# Mutating a minibinder against a RelE/ParE family toxin

The target is a type II toxin-antitoxin system RelE/ParE family toxin from the Microgenomates group: MKLEIDKRVLNFLKKIPLKDSTKALSYIELFEKYQFNLDARYLKKVSGPVWELRPGRIRLYLLVKSPRQIVIYAIIKKSQKITKADLKTIQSRLSEYL

The starting binder has 71 residues: QKLVTLDEAIKIVAEFERNIKLAYAKKNGFDLDKDIPEKTLREMIAELIVQYEKENGKKPSPEEFLALMAQ

Computed backbone of the complex, before any changes:
């Protein structure tokens, strides 16, 4: 499967502190190598084809639908739960790629 | 174009690229400032994993993988 990153996510990674973006990229590489052989510390299912990678204080949202894997959204975690606004953004971006 | 590859993203975020190059240089005994590796970052990552597997008899755990990337 081919892993790709939405340019809006790349722009987000360029704007946050380098230590945060470096850790985020290491988790994307971790997913590319280990796929779903990762426990809940690293990777959790959100809903449908959407998964969450959990690098430190960053959350990355990943669309996985064969043959594609796309990092579609990224946020700085502000609370224990994903907000309704973030879920709406994820759904909107999901529809761009499905 | 709304998408970039992981390789393109890595090059734009320079700290990740430097960390991989430093880990590879340490493992293989050369000074990155004076030696230029002829390998791509993906090749370096793959070799770090293979070297770990040979030394330890198993693939790195996710924690060990992240430690390899953070050298």

The site includes a target strand around Ile5 and a helical face running from Leu18 to Tyr34, where leucines sit among polar and charged residues. All structures and outcomes here are computed rather than measured, so real binding may differ.

## Design 1

The mutation is leucine 66 to methionine, in binder helix 3, where the leucine grazes target Ser26. With this change, the binder is predicted to bind worse. No reliable pose emerges to explain why, and the starting sequence remains the baseline.

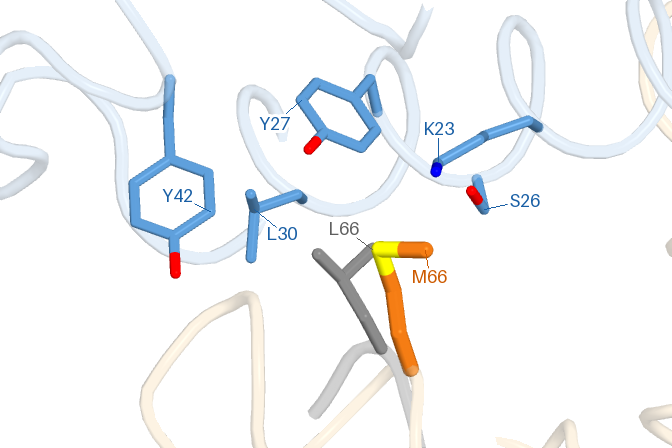
Leucine 66 to methionine, overlaid on the earlier pose near target Ser26 and Leu30, with the old side chain gray, the new one orange and target residues blue. Here and below, any dashes link polar atoms that lie close in one sampled model; the text follows the consensus of the predictions, so the two can differ.

## Design 2

Valine 4 to isoleucine alters the binder's strand, where Val4 pairs backbones with target Ile5 and rests against Ile5, Lys7 and Leu10. With isoleucine in place, the binder appears to underperform the baseline in prediction. Its pose is uncertain, though the extra methyl may crowd the paired strands.

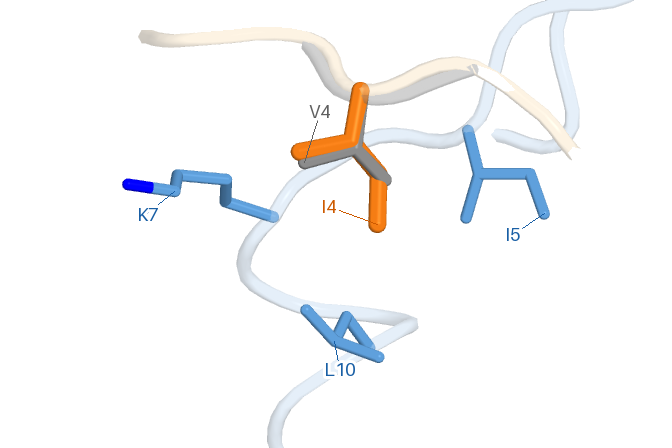
Valine 4 to isoleucine, beside target Ile5, Lys7 and Leu10.

## Design 3

Isoleucine 10 to leucine comes with proline 62 to leucine. Ile10, in helix 1, brushes target Leu25 and Glu29, while Pro62, in helix 3, sits against Leu30 and Tyr42. This variant is predicted to be a far weaker binder. It cannot be placed reliably, and neither mutation can be blamed alone.

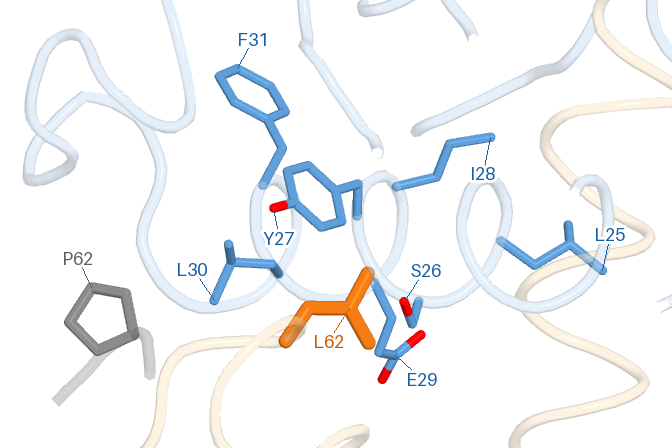
Proline 62 to leucine, overlaid on the earlier pose, with target Leu25 through Phe31.

## Design 4

Leucine 3 to tyrosine changes a strand residue lying against target Glu4 and Tyr97. The binder is expected to bind about equally well. Tyr3 keeps Glu4 and trades Tyr97 for Ile70, while binder Lys2 picks up Tyr97, so the changes may cancel. Leu3 stays.

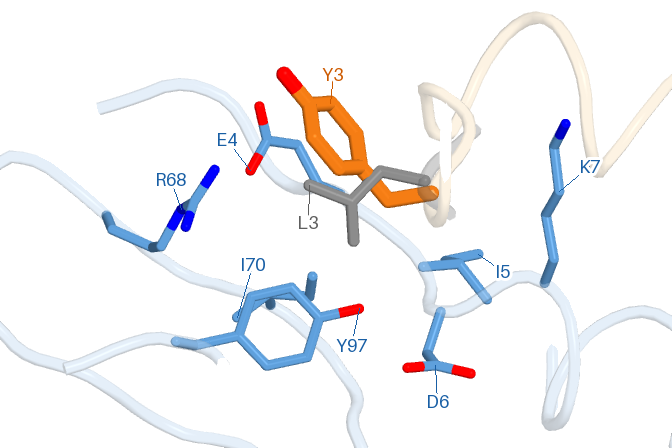
Leucine 3 to tyrosine, near target Glu4, Ile70 and Tyr97.

## Design 5

Phenylalanine 16 to histidine replaces a helix 1 ring that touches target Thr22 and Leu25. With histidine in place, the modelled binder outbinds the baseline. His16 keeps both contacts, adds Ser26 and hydrogen-bonds to Glu29. A polar ring probably suits this partly polar surface better, and it joins the baseline.

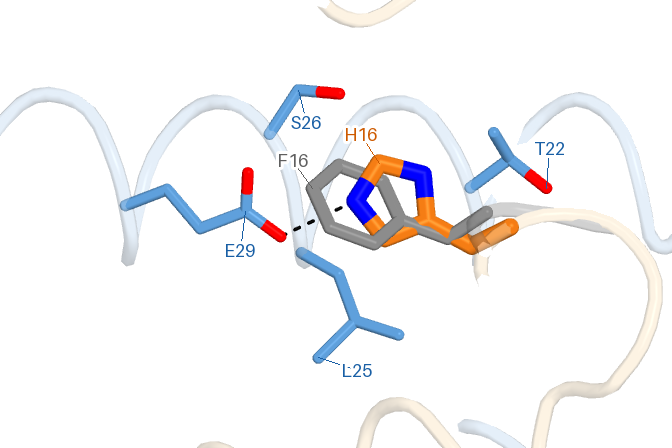
Phenylalanine 16 to histidine, with target Thr22, Leu25, Ser26 and Glu29.

## Design 6

Two loop mutations come together: lysine 2 to glutamate and lysine 39 to aspartate. Binder Lys2 has a backbone hydrogen bond to target Lys7, a salt bridge to Glu96 and contact with Tyr97; Lys39 has no lasting partner. The variant is a weaker binder in prediction and is dropped.

Glu2 forms its salt bridge with target Lys7 instead, and Asp39 stays unengaged. The pose shifts, taking binder His16 from target Thr22 and Leu25 to Lys14, but the contacts do not show which mutation is costly.

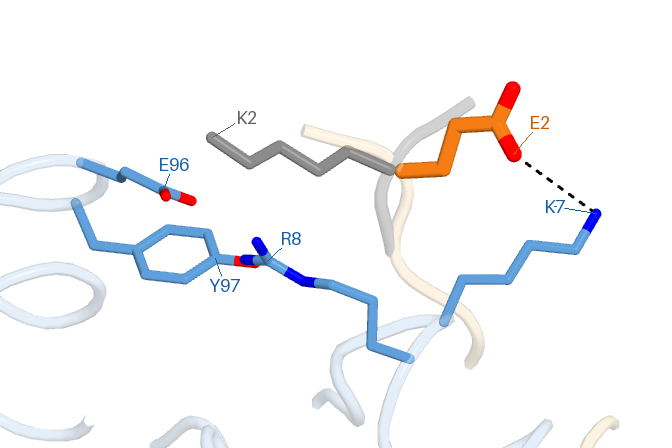
Lysine 2 to glutamate, near target Lys7, Arg8, Glu96 and Tyr97.

## Design 7

Here lysine 2 to tryptophan accompanies isoleucine 10 to tyrosine. Binder Lys2 holds target Lys7, Glu96 and Tyr97, and Ile10 now leans on Glu29. The pair is predicted to worsen binding. Trp2 lies against Lys7, while Tyr10 touches Leu25 and hydrogen-bonds to Glu29. These gains may not repay the lost salt bridge.

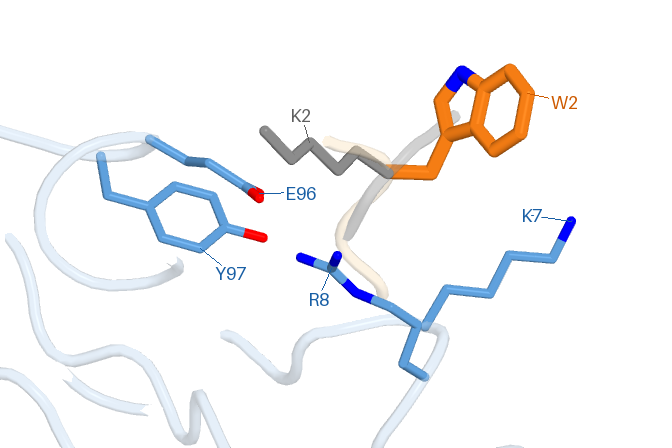
Lysine 2 to tryptophan, near target Lys7, Glu96 and Tyr97.

## Design 8

Isoleucine 20 to glutamate affects a helix 1 residue that only skims target Glu29. With glutamate there, the binder is expected to underperform the baseline. Glu20 finds no steady partner, and binder His16 loses its packing against Thr22, Leu25 and Ser26, suggesting an indirect cost.

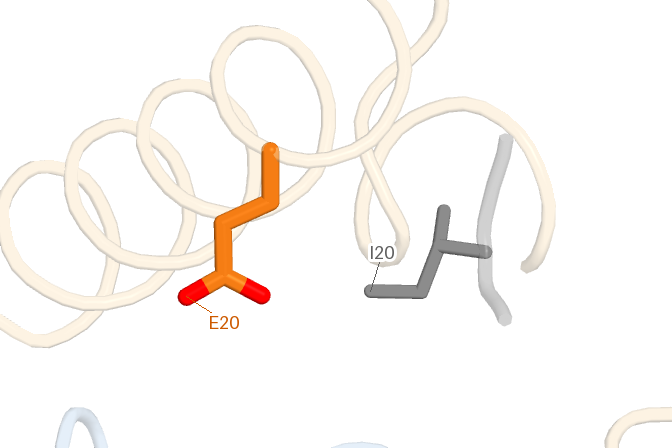
Isoleucine 20 to glutamate, with the old binder overlaid on the new pose and no target residue near enough to draw.

## Design 9

Phenylalanine 65 to leucine changes a helix 3 residue that contacts target Glu29, Leu30, Lys33 and Tyr34. The variant is predicted to be a far weaker binder. There is no dependable pose, but leucine plausibly cannot cover the surface that the ring spans.

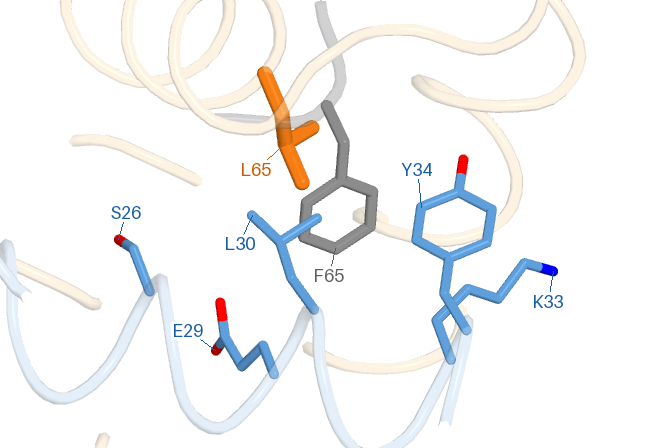
Phenylalanine 65 to leucine, with target Glu29, Leu30, Lys33 and Tyr34.

## Design 10

Leucine 48 to tyrosine falls in helix 2, at a position currently without steady target contact. Predicted binding is about the same, so Leu48 stays. Tyr48 reaches target Thr22, Lys23 and Ser26, but the pose shifts and binder His16 leaves Thr22 and Leu25 for Lys14. This looks like an even trade.

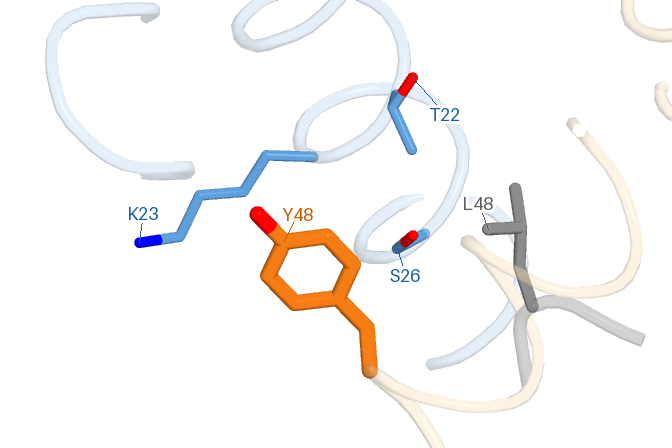
Leucine 48 to tyrosine near target Thr22, Lys23 and Ser26, with the old binder overlaid on the new pose.

## Design 11

Helix 3 receives leucine 66 to isoleucine and methionine 69 to histidine. In this baseline, Leu66 contacts target Ser26, Tyr27, Leu30 and Tyr42, while Met69 grazes Ser26 and Glu29. With both in place, the modelled binder underperforms.

Ile66 touches only Lys23 and Ser26, His69 remains peripheral, and binder His16 loses Ser26. Reduced hydrophobic packing at position 66 could be responsible, which would fit the methionine result there.

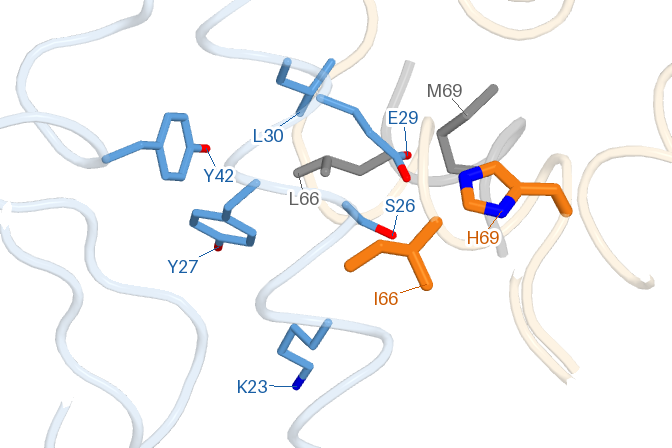
Leucine 66 to isoleucine and methionine 69 to histidine, near target Ser26, Tyr27, Leu30 and Tyr42.

## Design 12

Lysine 2 to tyrosine is paired with alanine 9 to isoleucine. Binder Lys2 engages target Lys7, Glu96 and Tyr97, and Ala9, in helix 1, just reaches Ile5, Leu10 and Leu25. This variant is computed to be a far weaker binder. Tyr2 keeps only the backbone bond to Lys7, while Ile9 presses against alanine's neighbours. The lost salt bridge, crowding at position 9, or both could explain it.

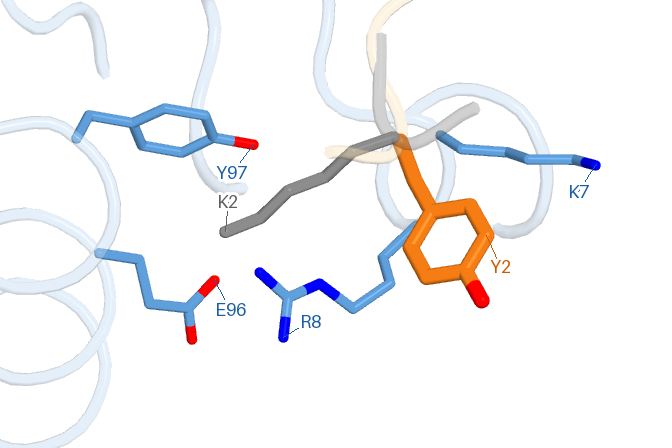
Lysine 2 to tyrosine, near target Lys7, Glu96 and Tyr97.

## Design 13

Lysine 2 to glutamate is combined with glutamate 17 to tyrosine. Binder Lys2 still engages target Lys7, Glu96 and Tyr97, while Glu17, in helix 1, has no stable contact. With these changes the binder is predicted to bind better, and both enter the baseline.

Glu2 forms a salt bridge with target Lys7. Tyr17 lies against Leu18 and hydrogen-bonds to the backbone of Leu13, Lys14 and Ile16. The pose shifts: binder Gln1 meets Glu96 and Tyr97, and His16 leaves Thr22 and Leu25. Since Glu2 also appears in design 6, Tyr17 is the likelier contributor, though it is never tested alone.

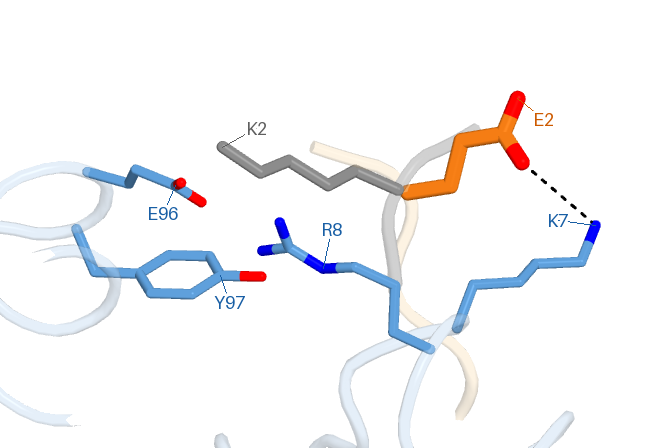
Lysine 2 to glutamate, with target Lys7, Arg8, Glu96 and Tyr97.

## Design 14

The mutations are tyrosine 52 to phenylalanine and lysine 58 to arginine. Tyr52, in helix 2, nestles among target Leu30, Tyr34, Leu38 and Tyr42, and loop residue Lys58 brushes Tyr34. With both in place, predicted binding falls far below the baseline. The pose shifts and neither new residue holds the target. The tyrosine hydroxyl may help seat the ring, but arginine could also be responsible.

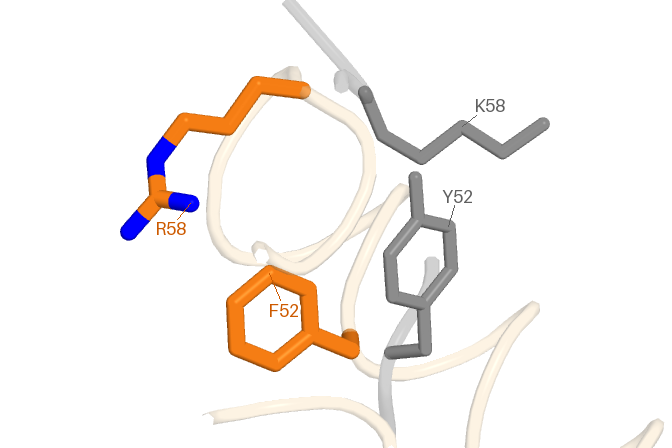
Tyrosine 52 to phenylalanine and lysine 58 to arginine, with the old binder overlaid on the new pose and no target residue near enough to draw.

## Design 15

Threonine 5 to phenylalanine changes a strand residue in light contact with target Leu3 and Ile5. The variant is predicted to be a far weaker binder. Phe5 meets target Lys2 and Glu4, but the binder shifts: its Tyr17 loses the hydrogen bond to Lys14, Leu41 leaves Thr22, and Met44 leaves Leu18. Accommodating the ring seems to cost contacts elsewhere.

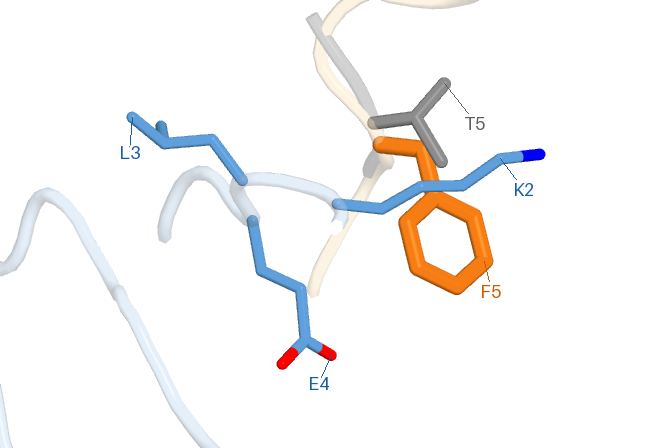
Threonine 5 to phenylalanine, beside target Lys2, Leu3 and Glu4.

## Design 16

Lysine 58 to leucine replaces the loop residue that skims target Tyr34. The binder is expected to bind better. Leu58 settles against Tyr34, probably because a branched hydrocarbon suits the aromatic ring better than a flexible, charged chain. The mutation is kept.

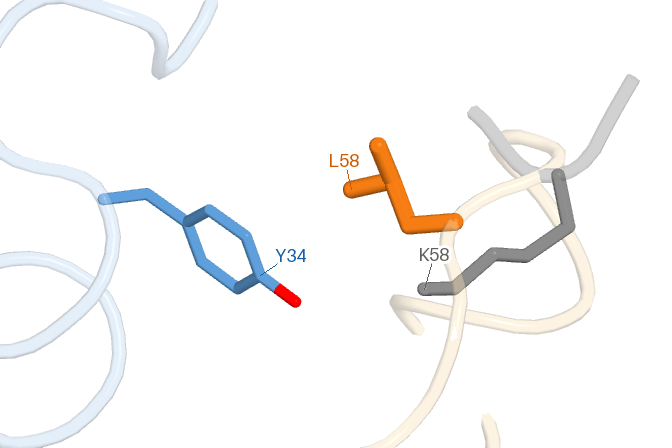
Lysine 58 to leucine, beside target Tyr34.

## Design 17

Lysine 27 to glutamate joins leucine 48 to tyrosine. Lys27, in helix 1, has no regular target partner, while Leu48 now touches target Thr22 and Ser26. With both in place, the modelled binder roughly matches the baseline, and neither is kept. Glu27 stays unengaged, and Tyr48 adds Lys23 to little apparent effect.

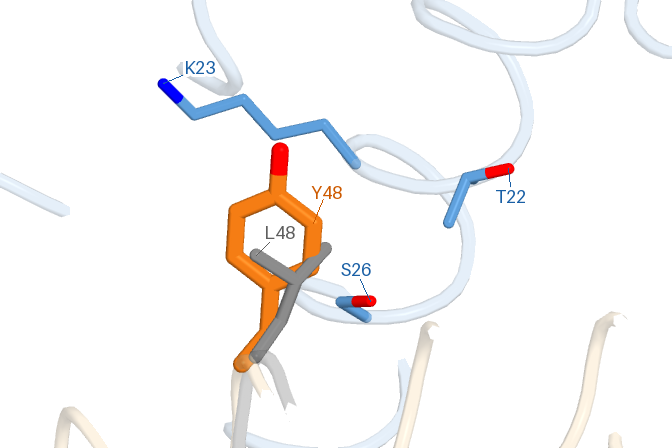
Leucine 48 to tyrosine, with target Thr22, Lys23 and Ser26.

## Design 18

Isoleucine 20 to glutamate accompanies leucine 48 to tyrosine. Ile20 now lacks steady contact, and Leu48 rests on target Thr22 and Ser26. The variant is about level with the baseline in predicted binding and is not adopted. Tyr48 again adds Lys23, and Glu20 finds no partner. Glutamate may be tolerated now because binder His16 has already left the surface it loses in design 8.

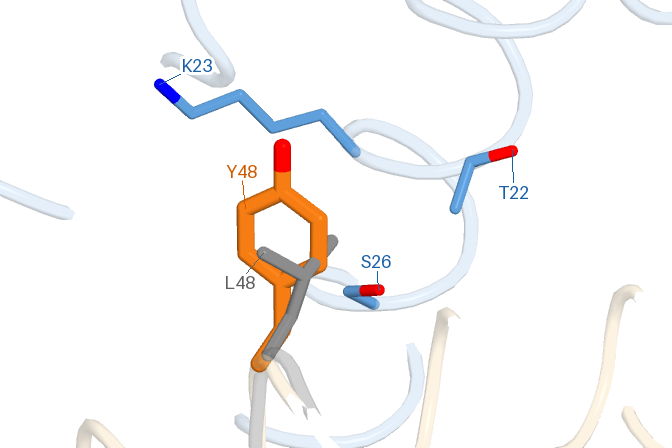
Leucine 48 to tyrosine, beside target Thr22, Lys23 and Ser26.

## What the predictions favor

The best overall is design 16: QELVTLDEAIKIVAEHYRNIKLAYAKKNGFDLDKDIPEKTLREMIAELIVQYEKENGLKPSPEEFLALMAQ

It carries lysine 2 to glutamate, phenylalanine 16 to histidine, glutamate 17 to tyrosine and lysine 58 to leucine. It is predicted to bind far better than the start, with a confidently modelled interface.

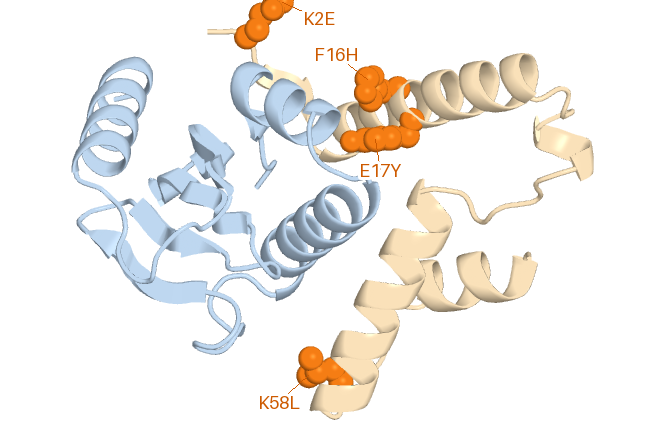
The final complex, with the target pale blue, the binder pale orange and the mutated side chains as orange spheres.

Along the target's strand, the predictions favor backbone pairing through a compact binder Val4, with Glu2 nearby forming a salt bridge to target Lys7. In helix 1, they favor rings that can hydrogen-bond, His16 and Tyr17, facing the target backbone around Lys14.

Binder helix 2 covers the target's helical face with hydrophobic Leu41, Met44, Ile45, Leu48 and Ile49, although tyrosine does about as well at position 48. Target Tyr34 is best served by binder Tyr52 and a nonpolar Leu58, while binder Glu53 and Glu64 pair with target Lys33.

The predictions argue against extra bulk at binder positions 4 and 5, and for retaining Phe65 and Leu66, even though neither is a steady contact in the final pose. Aromatics at position 2 and replacements for Ala9, Ile10, Tyr52 or Pro62 also look risky, but that evidence comes only from paired mutations.